The target is an Hpt domain-containing protein from Alphaproteobacteria.

Target sequence: MSISPRALERMKELIGGDETVLAEILQSFIDEAEPLAEAVLAAARDGRLDLLGRAAHTIKSSARDFGDAEFAELCAAIEFGSKHGALVDAMESSQLIARGCLTLKEELAAYIGRELNGETT

Starting nanobody binder, numbered sequentially along the chain: EVQLQESGGGLVQAGGSLRLSCAASGRTFRIRLIGWFRQAPGKEREFVAEIIWYVDKTYYADSVKGRFTISRDNAKNTVYLQMNSLKPEDTAVYYCAAERWFSDDFDYWGQGTQVTVSS

Structure prediction before any mutation:
Amino acid sequence: MSISPRALERMKELIGGDETVLAEILQSFIDEAEPLAEAVLAAARDGRLDLLGRAAHTIKSSARDFGDAEFAELCAAIEFGSKHGALVDAMESSQLIARGCLTLKEELAAYIGRELNGETT
Amino acid sequence: EVQLQESGGGLVQAGGSLRLSCAASGRTFRIRLIGWFRQAPGKEREFVAEIIWYVDKTYYADSVKGRFTISRDNAKNTVYLQMNSLKPEDTAVYYCAAERWFSDDFDYWGQGTQVTVSS
Repeated sequence: MSISPRALERMKELIGGDETVLAEILQSFIDEAEPLAEAVLAAARDGRLDLLGRAAHTIKSSARDFGDAEFAELCAAIEFGSKHGALVDAMESSQLIARGCLTLKEELAAYIGRELNGETT
Repeated sequence: EVQLQESGGGLVQAGGSLRLSCAASGRTFRIRLIGWFRQAPGKEREFVAEIIWYVDKTYYADSVKGRFTISRDNAKNTVYLQMNSLKPEDTAVYYCAAERWFSDDFDYWGQGTQVTVSS
């Protein structure tokens, strides 16, 4: 599971090549990632499958935009299972999504530092 | 939060023109798309046109292609729908809507503006 450079390049094209705007958009996900991961875990702890499904949907959309198809498919499966009462283990599912969401955050932060602030690794 | 406000609706004779405006405010950097939709009484809401916020790439429903033009004024955070060669069947409430990055649906909507085309 990892972000795709091609997907981020496509995002940059859709904003007219403006790297400052791209960094702001990516930073908006980074700022929301930890609250979203906690919302996923809290939904499972509270038995709120409706909230888990909604959070999985949001993270799925982000994963698709960043080109992480494998993580997007995991989120899609958990979203479906939450909505139809078909999850085997809601707590395990929530931990997978939360971990993946925080991994996306870390990868995007590294991308911003490497590609948009002019730093080389 | 993104907030949208439509304006420019009204009554116009068939064959006439109107320009609708959709002013965006709030966290507008997060907008990916602005779309126009319309709903006539007793009908489902239908897509009219959309524009990619940052790059002016546009898409239209077949029923309005060639007559309607969507555009953006970068300085004003405003999207326009120029409606030419209006027909009575264009009569509807017109809504603008925004899709944000990291969303797969239009999740912010204006209040709507009435367009009435008399024969």

All structures and binding effects described here come from computation, and none has been measured in a laboratory.

## Round 1

What happens when the binder's CDR1 changes from F to L at position 29?

Result: The mutant is a far better predicted binder and becomes the working design. The phenylalanine lay against target E24, I25 and S28, while leucine keeps E24 and I25 and leaves S28. Binder R30 now hydrogen bonds to S28, and binder D104 to target S61, although binder W101 loses target I15. The smaller side chain may let its neighbours settle more comfortably against the helix.

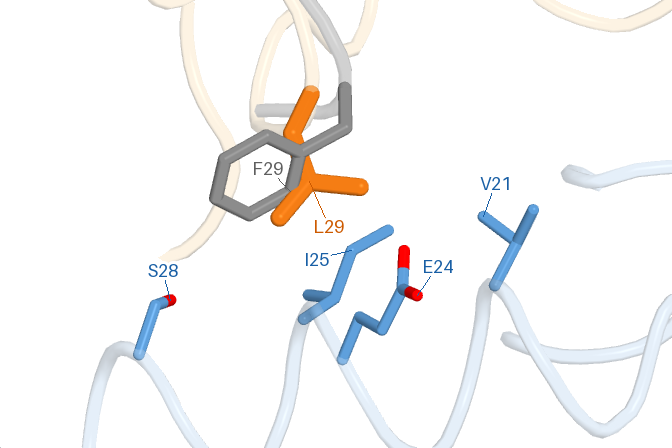
F to L at position 29, with the old side chain in gray, the new one in orange, and target V21, E24, I25 and S28 in blue. Throughout, dashed lines are the polar contacts of just the one model drawn; the description keeps to bonds found in a majority of the models.

## Round 2

How does the binder fare with S to R at position 103, in CDR3?

Result: The mutation is expected to hurt and is dropped. Serine only grazed target S61 and D65, and arginine adds just a glancing contact with T58. Binder W101 regains target I15, but binder R30 loses its hydrogen bond to target S28. In this setting, the long, charged side chain seems to find no partner to repay its bulk.

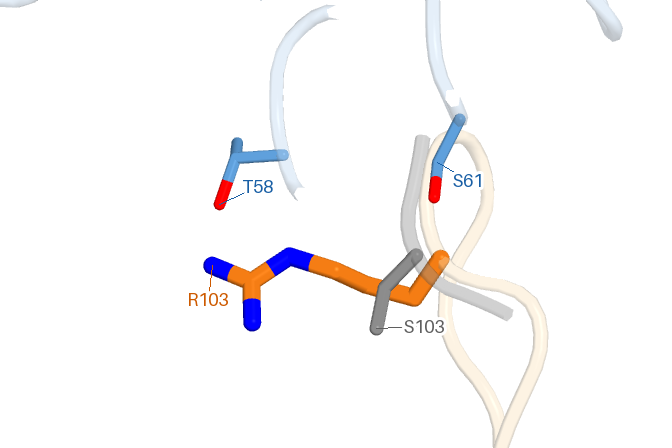
S to R at position 103, beside target T58 and S61.

## Round 3

What is the joint effect of R to F at position 30 in CDR1, with D to N at position 104 and D to Y at position 105 in CDR3?

Result: The combination comes out far behind in the prediction and is discarded. Binder F30 rests on target I25 and S28 but cannot reproduce the arginine's hydrogen bond to S28 or salt bridge to E32. Binder N104 gives up a salt bridge to target R64 and moves its hydrogen bond from S61 to H57, while Y105 makes no lasting contact. Binder F102 also loses its backbone hydrogen bond to target D65. The lost polar pairings are a plausible cause, but no single mutation can be blamed.

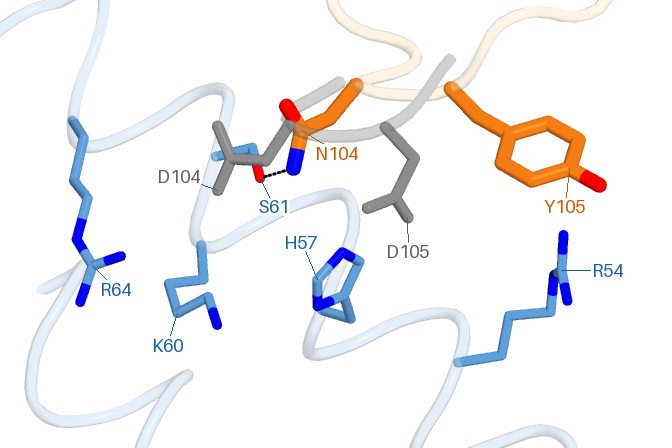
D to N at position 104 and D to Y at position 105, with target R54, H57, K60, S61 and R64.

## Round 4

What does Y to R at position 54, in CDR2, do to the binder?

Result: It is predicted to be highly damaging, so tyrosine stays. Both side chains lie against target I15 and V21, although with arginine binder D104 loses its hydrogen bond to target S61. An aromatic ring probably covers this hydrophobic patch better than a flexible chain whose charge has no partner there.

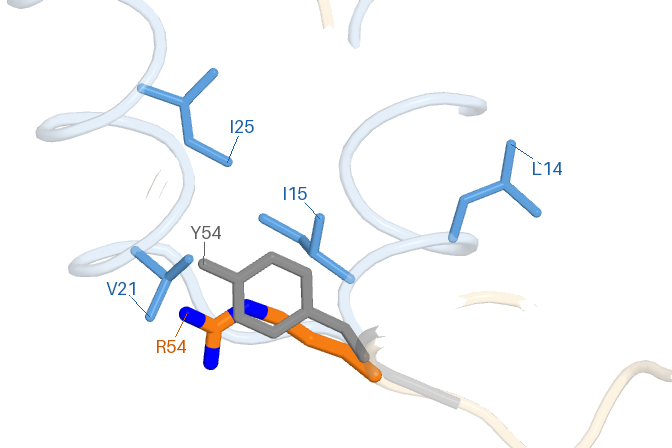
Y to R at position 54, near target L14, I15, V21 and I25.

## Round 5

How does R to T at position 30, in CDR1, compare with the working design?

Result: The mutant is a much poorer predicted binder and is set aside. Arginine supplied a hydrogen bond to target S28 and a salt bridge to E32. With threonine the complex cannot be modelled reliably, so the new contacts are unknown, but a short, uncharged side chain could not make that salt bridge.

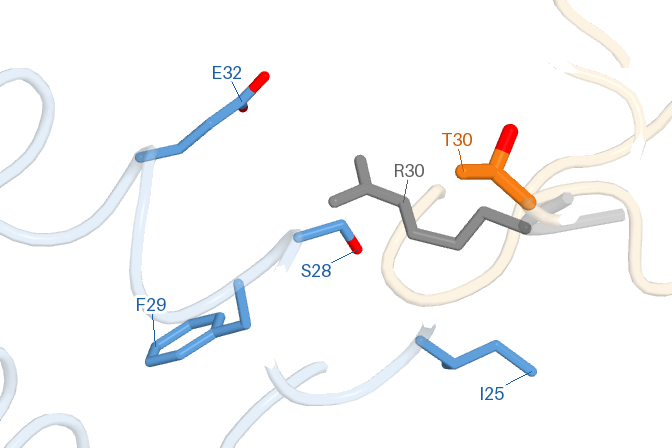
R to T at position 30, with target I25, S28, F29 and E32.

## Round 6

What follows from F to P at position 102, in CDR3?

Result: This is predicted to be strongly deleterious and is not kept. The phenylalanine sat among target M11, I25, F29, S62, D65 and F66, with its backbone hydrogen bonded to D65. The mutant has no dependable placement on the target. Proline removes the aromatic ring, restricts the loop and lacks a backbone NH, any of which could matter.

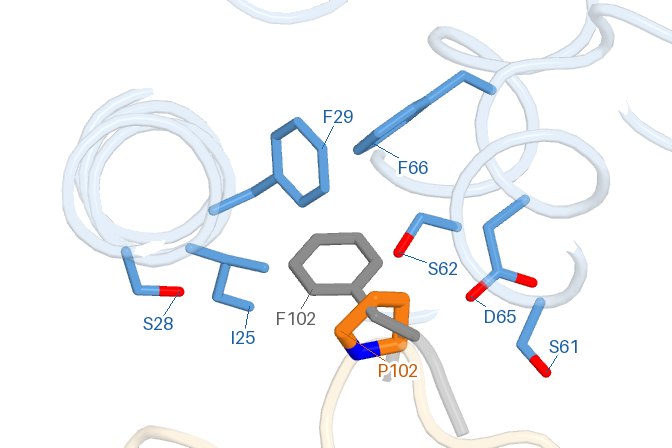
F to P at position 102, overlaid on the earlier design's pose, with target I25, S28, F29, S61, S62, D65 and F66.

## Round 7

What comes of pairing L to I at position 33, in CDR1, with I to Y at position 52, in CDR2?

Result: The pair is predicted to be advantageous, and both mutations enter the working design. Binder position 33 has no steady contact with the target before or after. At position 52, isoleucine only brushed target L14, whereas tyrosine packs against it, and binder W101 regains target I15. Better cover of this hydrophobic surface may explain the gain, though this round cannot separate the mutations.

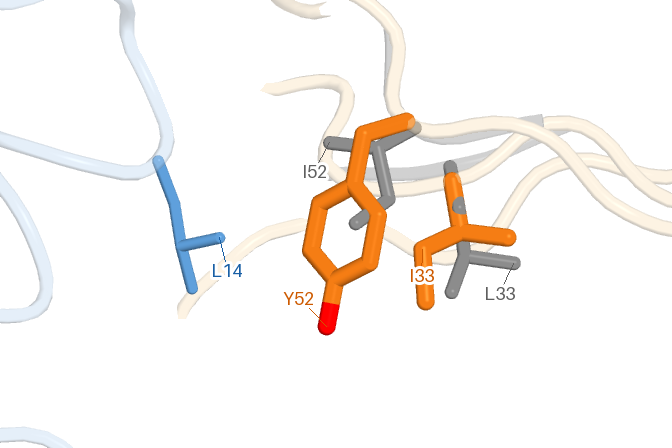
I to Y at position 52 and L to I at position 33, with target L14.

## Round 8

How does the binder respond to D to S at position 104, in CDR3?

Result: The mutation is predicted to be neutral, and the working design keeps aspartate. That residue hydrogen bonded to target S61 and formed a salt bridge with R64. Serine gives up the bridge but bonds to S61 through both side chain and backbone. Either the extra bond compensates or the bridge contributes little.

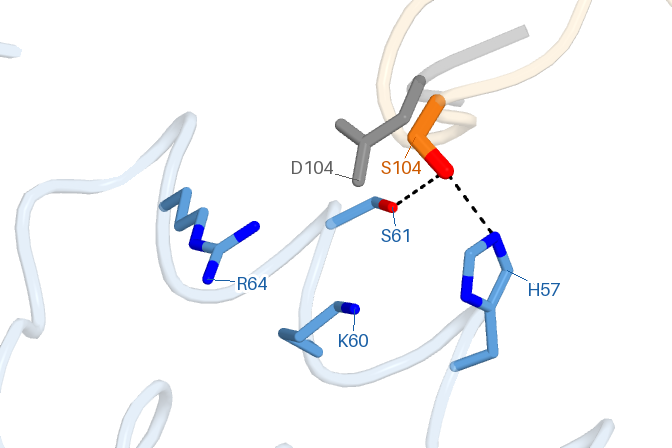
D to S at position 104, near target H57, K60, S61 and R64.

## Round 9

What happens with Y to I at position 52, restoring the original CDR2 residue while binder I33 remains?

Result: The reversal comes out behind in the prediction, so Y52 stays. Both residues pack against target L14 here, so the contacts alone do not explain the difference, though the ring may cover more of the leucine. Because only position 52 changes, this supports a real contribution from tyrosine to the predicted gain in round 7.

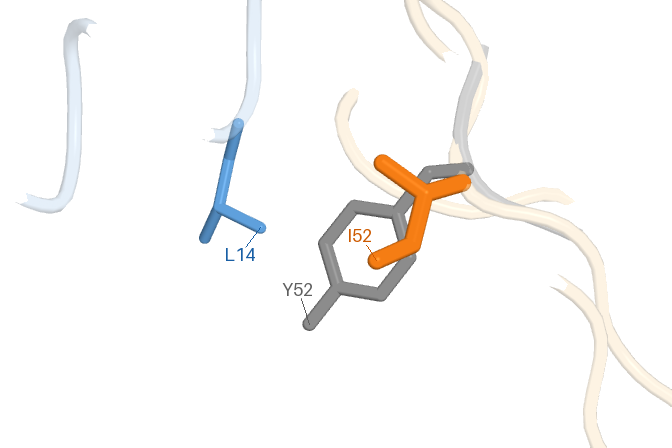
Y to I at position 52, beside target L14.

## Round 10

What is the effect of R to L at position 100, in CDR3?

Result: The mutation is predicted to be tolerated, with no clear gain, and the working design is unchanged. Neither side chain holds a contact with the target, which fits the indifference to charge here. Binder D104 stops packing against target S61, at no evident cost.

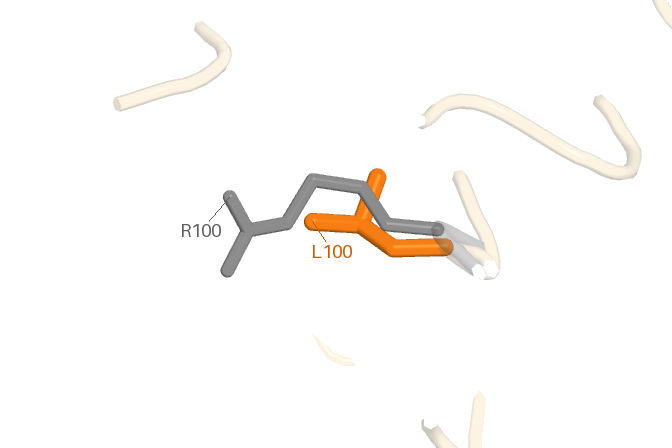
R to L at position 100, with no target residue near enough to be drawn.

## Round 11

What happens when Y to H at position 54, in CDR2, joins F to I at position 102 and D to N at position 105, in CDR3?

Result: The set is expected to hurt greatly and is rejected. Binder H54 keeps target I15 but loses V21. Binder I102 retains target I25, F29 and F66, no longer packs against M11, S62 or D65, and shifts its backbone hydrogen bond from D65 to S62. Position 105 only skims target H57 either way, and binder D104 loses its salt bridge to target R64. Thinner hydrophobic packing is a likely cause, but the individual shares are unknown.

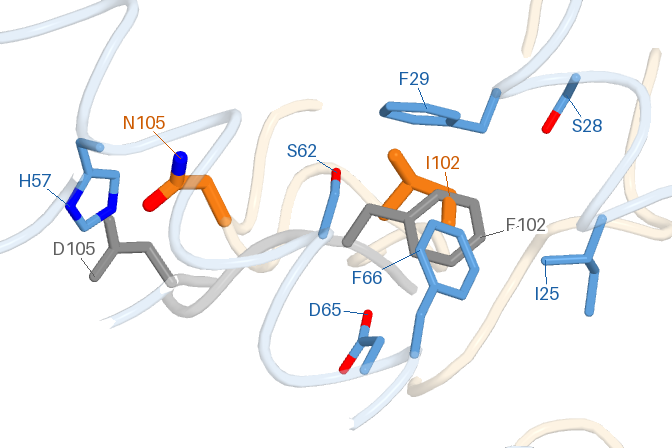
F to I at position 102 and D to N at position 105, with target I25, S28, F29, H57, S62, D65 and F66.

## Round 12

How do R to K at position 30 and R to W at position 32, both in CDR1, work together?

Result: They are predicted to be severely damaging, and both arginines stay. Binder R30 bonded to target S28 and E32, while binder R32 lightly touched target D65. No trustworthy model of the mutant complex emerges. Lysine keeps the charge but has less reach and fewer hydrogen bond donors, and tryptophan adds bulk near an acidic residue, so either could be responsible.

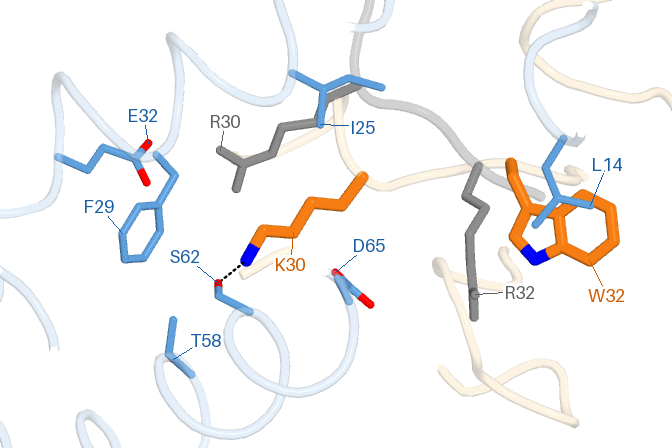
R to K at position 30 and R to W at position 32, with target L14, I25, F29, E32, T58, S62 and D65.

## Round 13

What do R to L at position 100, S to R at position 103 and D to G at position 105 do together in CDR3?

Result: The trio is predicted to be beneficial and is carried into the working design. Binder L100 and G105 make no steady target contact, but R103 now forms a salt bridge with target E32 and lies against T58, where serine had only grazed S61 and D65. Binder Y54 adds target I25, and binder D104 trades target S61 for H57.

On their own in earlier designs, R103 was expected to hurt and L100 was neutral. Glycine's flexibility may let the loop bring R103 to target E32, but G105 is never tested alone, so the credit belongs to the combination.

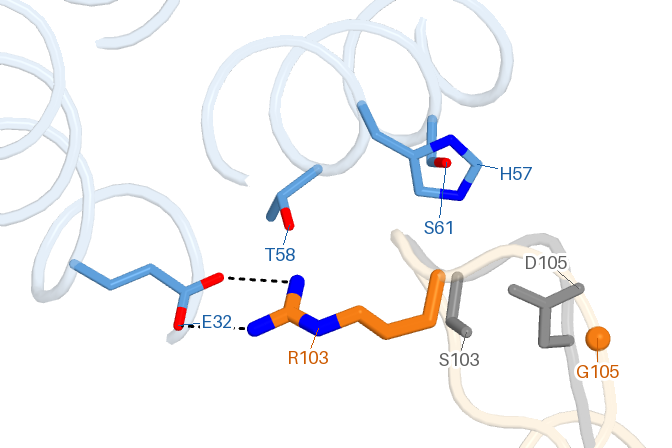
S to R at position 103 and D to G at position 105, with target E32, H57, T58 and S61.

## Round 14

How does the design fare with Y to G at position 52, in CDR2?

Result: It is a poorer predicted binder, and tyrosine is retained. Glycine has no side chain to lay against target L14, and binder D104 also slips off target H57. A new salt bridge from binder R27 to target E32 does not make up the difference. As in round 9, a large ring appears to suit L14.

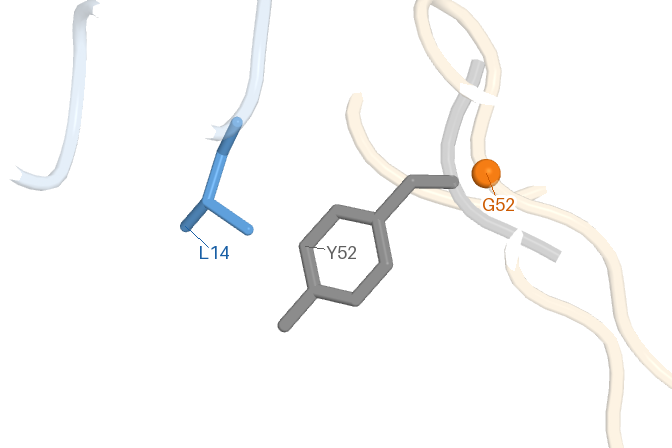
Y to G at position 52, next to target L14.

## Round 15

What does R to T at position 30 do in the present working design, with its altered CDR2 and CDR3?

Result: The mutation is predicted to be deleterious, though less severely than in round 5, and is not adopted. Threonine just brushes target S28, losing the arginine's packing and hydrogen bond there and its salt bridge to E32. Binder R103 loses its own bridge to target E32, which suggests that R30 helps hold both arginines in place.

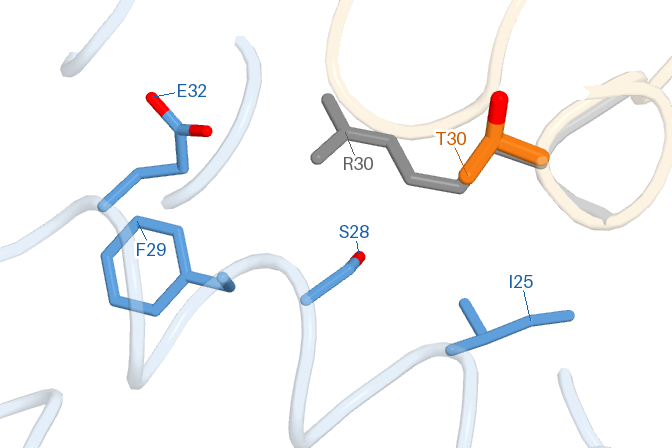
R to T at position 30, shown with target I25, S28, F29 and E32.

## Round 16

What is the effect of F to I at position 102, in CDR3, on its own?

Result: The mutant comes out far behind in the prediction, so F102 stays. Isoleucine keeps target I25, F29, S62 and F66 and the backbone hydrogen bond to D65, but no longer packs against M11 or D65. Binder L29 and Y54 both lose target I25, and binder R30 loses its hydrogen bond to target S28. The shorter, branched side chain probably underfills the pocket and unsettles neighbouring contacts.

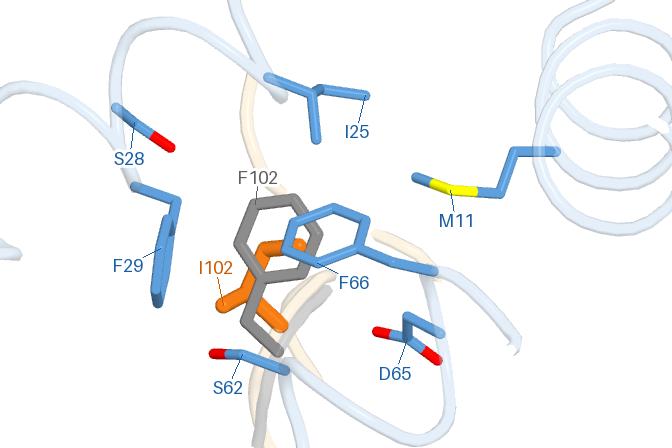
F to I at position 102, among target M11, I25, S28, F29, S62, D65 and F66.

## What the predictions favor

The best design overall is the one from round 13, a far better predicted binder than the start, with a confidently modelled interface. It carries the mutations from rounds 1, 7 and 13, giving L29, I33, Y52, L100, R103 and G105.

Final sequence: EVQLQESGGGLVQAGGSLRLSCAASGRTLRIRIIGWFRQAPGKEREFVAEIYWYVDKTYYADSVKGRFTISRDNAKNTVYLQMNSLKPEDTAVYYCAAELWFRDGFDYWGQGTQVTVSS

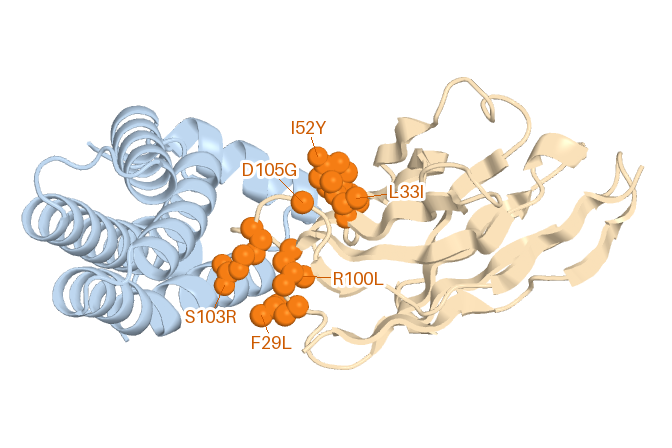
The whole final complex, with the target in pale blue, the binder in pale orange and the side chains that differ from the start as orange spheres.

The predictions favor aromatic cover of the target's hydrophobic helical surface. Binder F102 fills the pocket around target M11, I25, F29 and F66, and its backbone bonds to D65. Binder Y52 covers target L14, and Y54 covers I15, V21 and I25. Binder W101 and V55 also pack on this surface, though neither is varied. Against target E24 and I25, leucine is preferred to phenylalanine at binder position 29.

At the polar edge, the predictions favor arginine at binder position 30, reaching target S28 and E32. Binder R103 also pairs with E32, but is favored only in the design that includes L100 and G105. Binder R32 forms a salt bridge with target D65 in the final model, although its individual value is untested. Position 100 accepts arginine or leucine, and position 104 accepts aspartate or serine in the design tested.

The changes to avoid, by these predictions, are isoleucine or proline at binder position 102, arginine on the hydrophobic patch at position 54, a smaller side chain at position 52, and a short, uncharged one at position 30.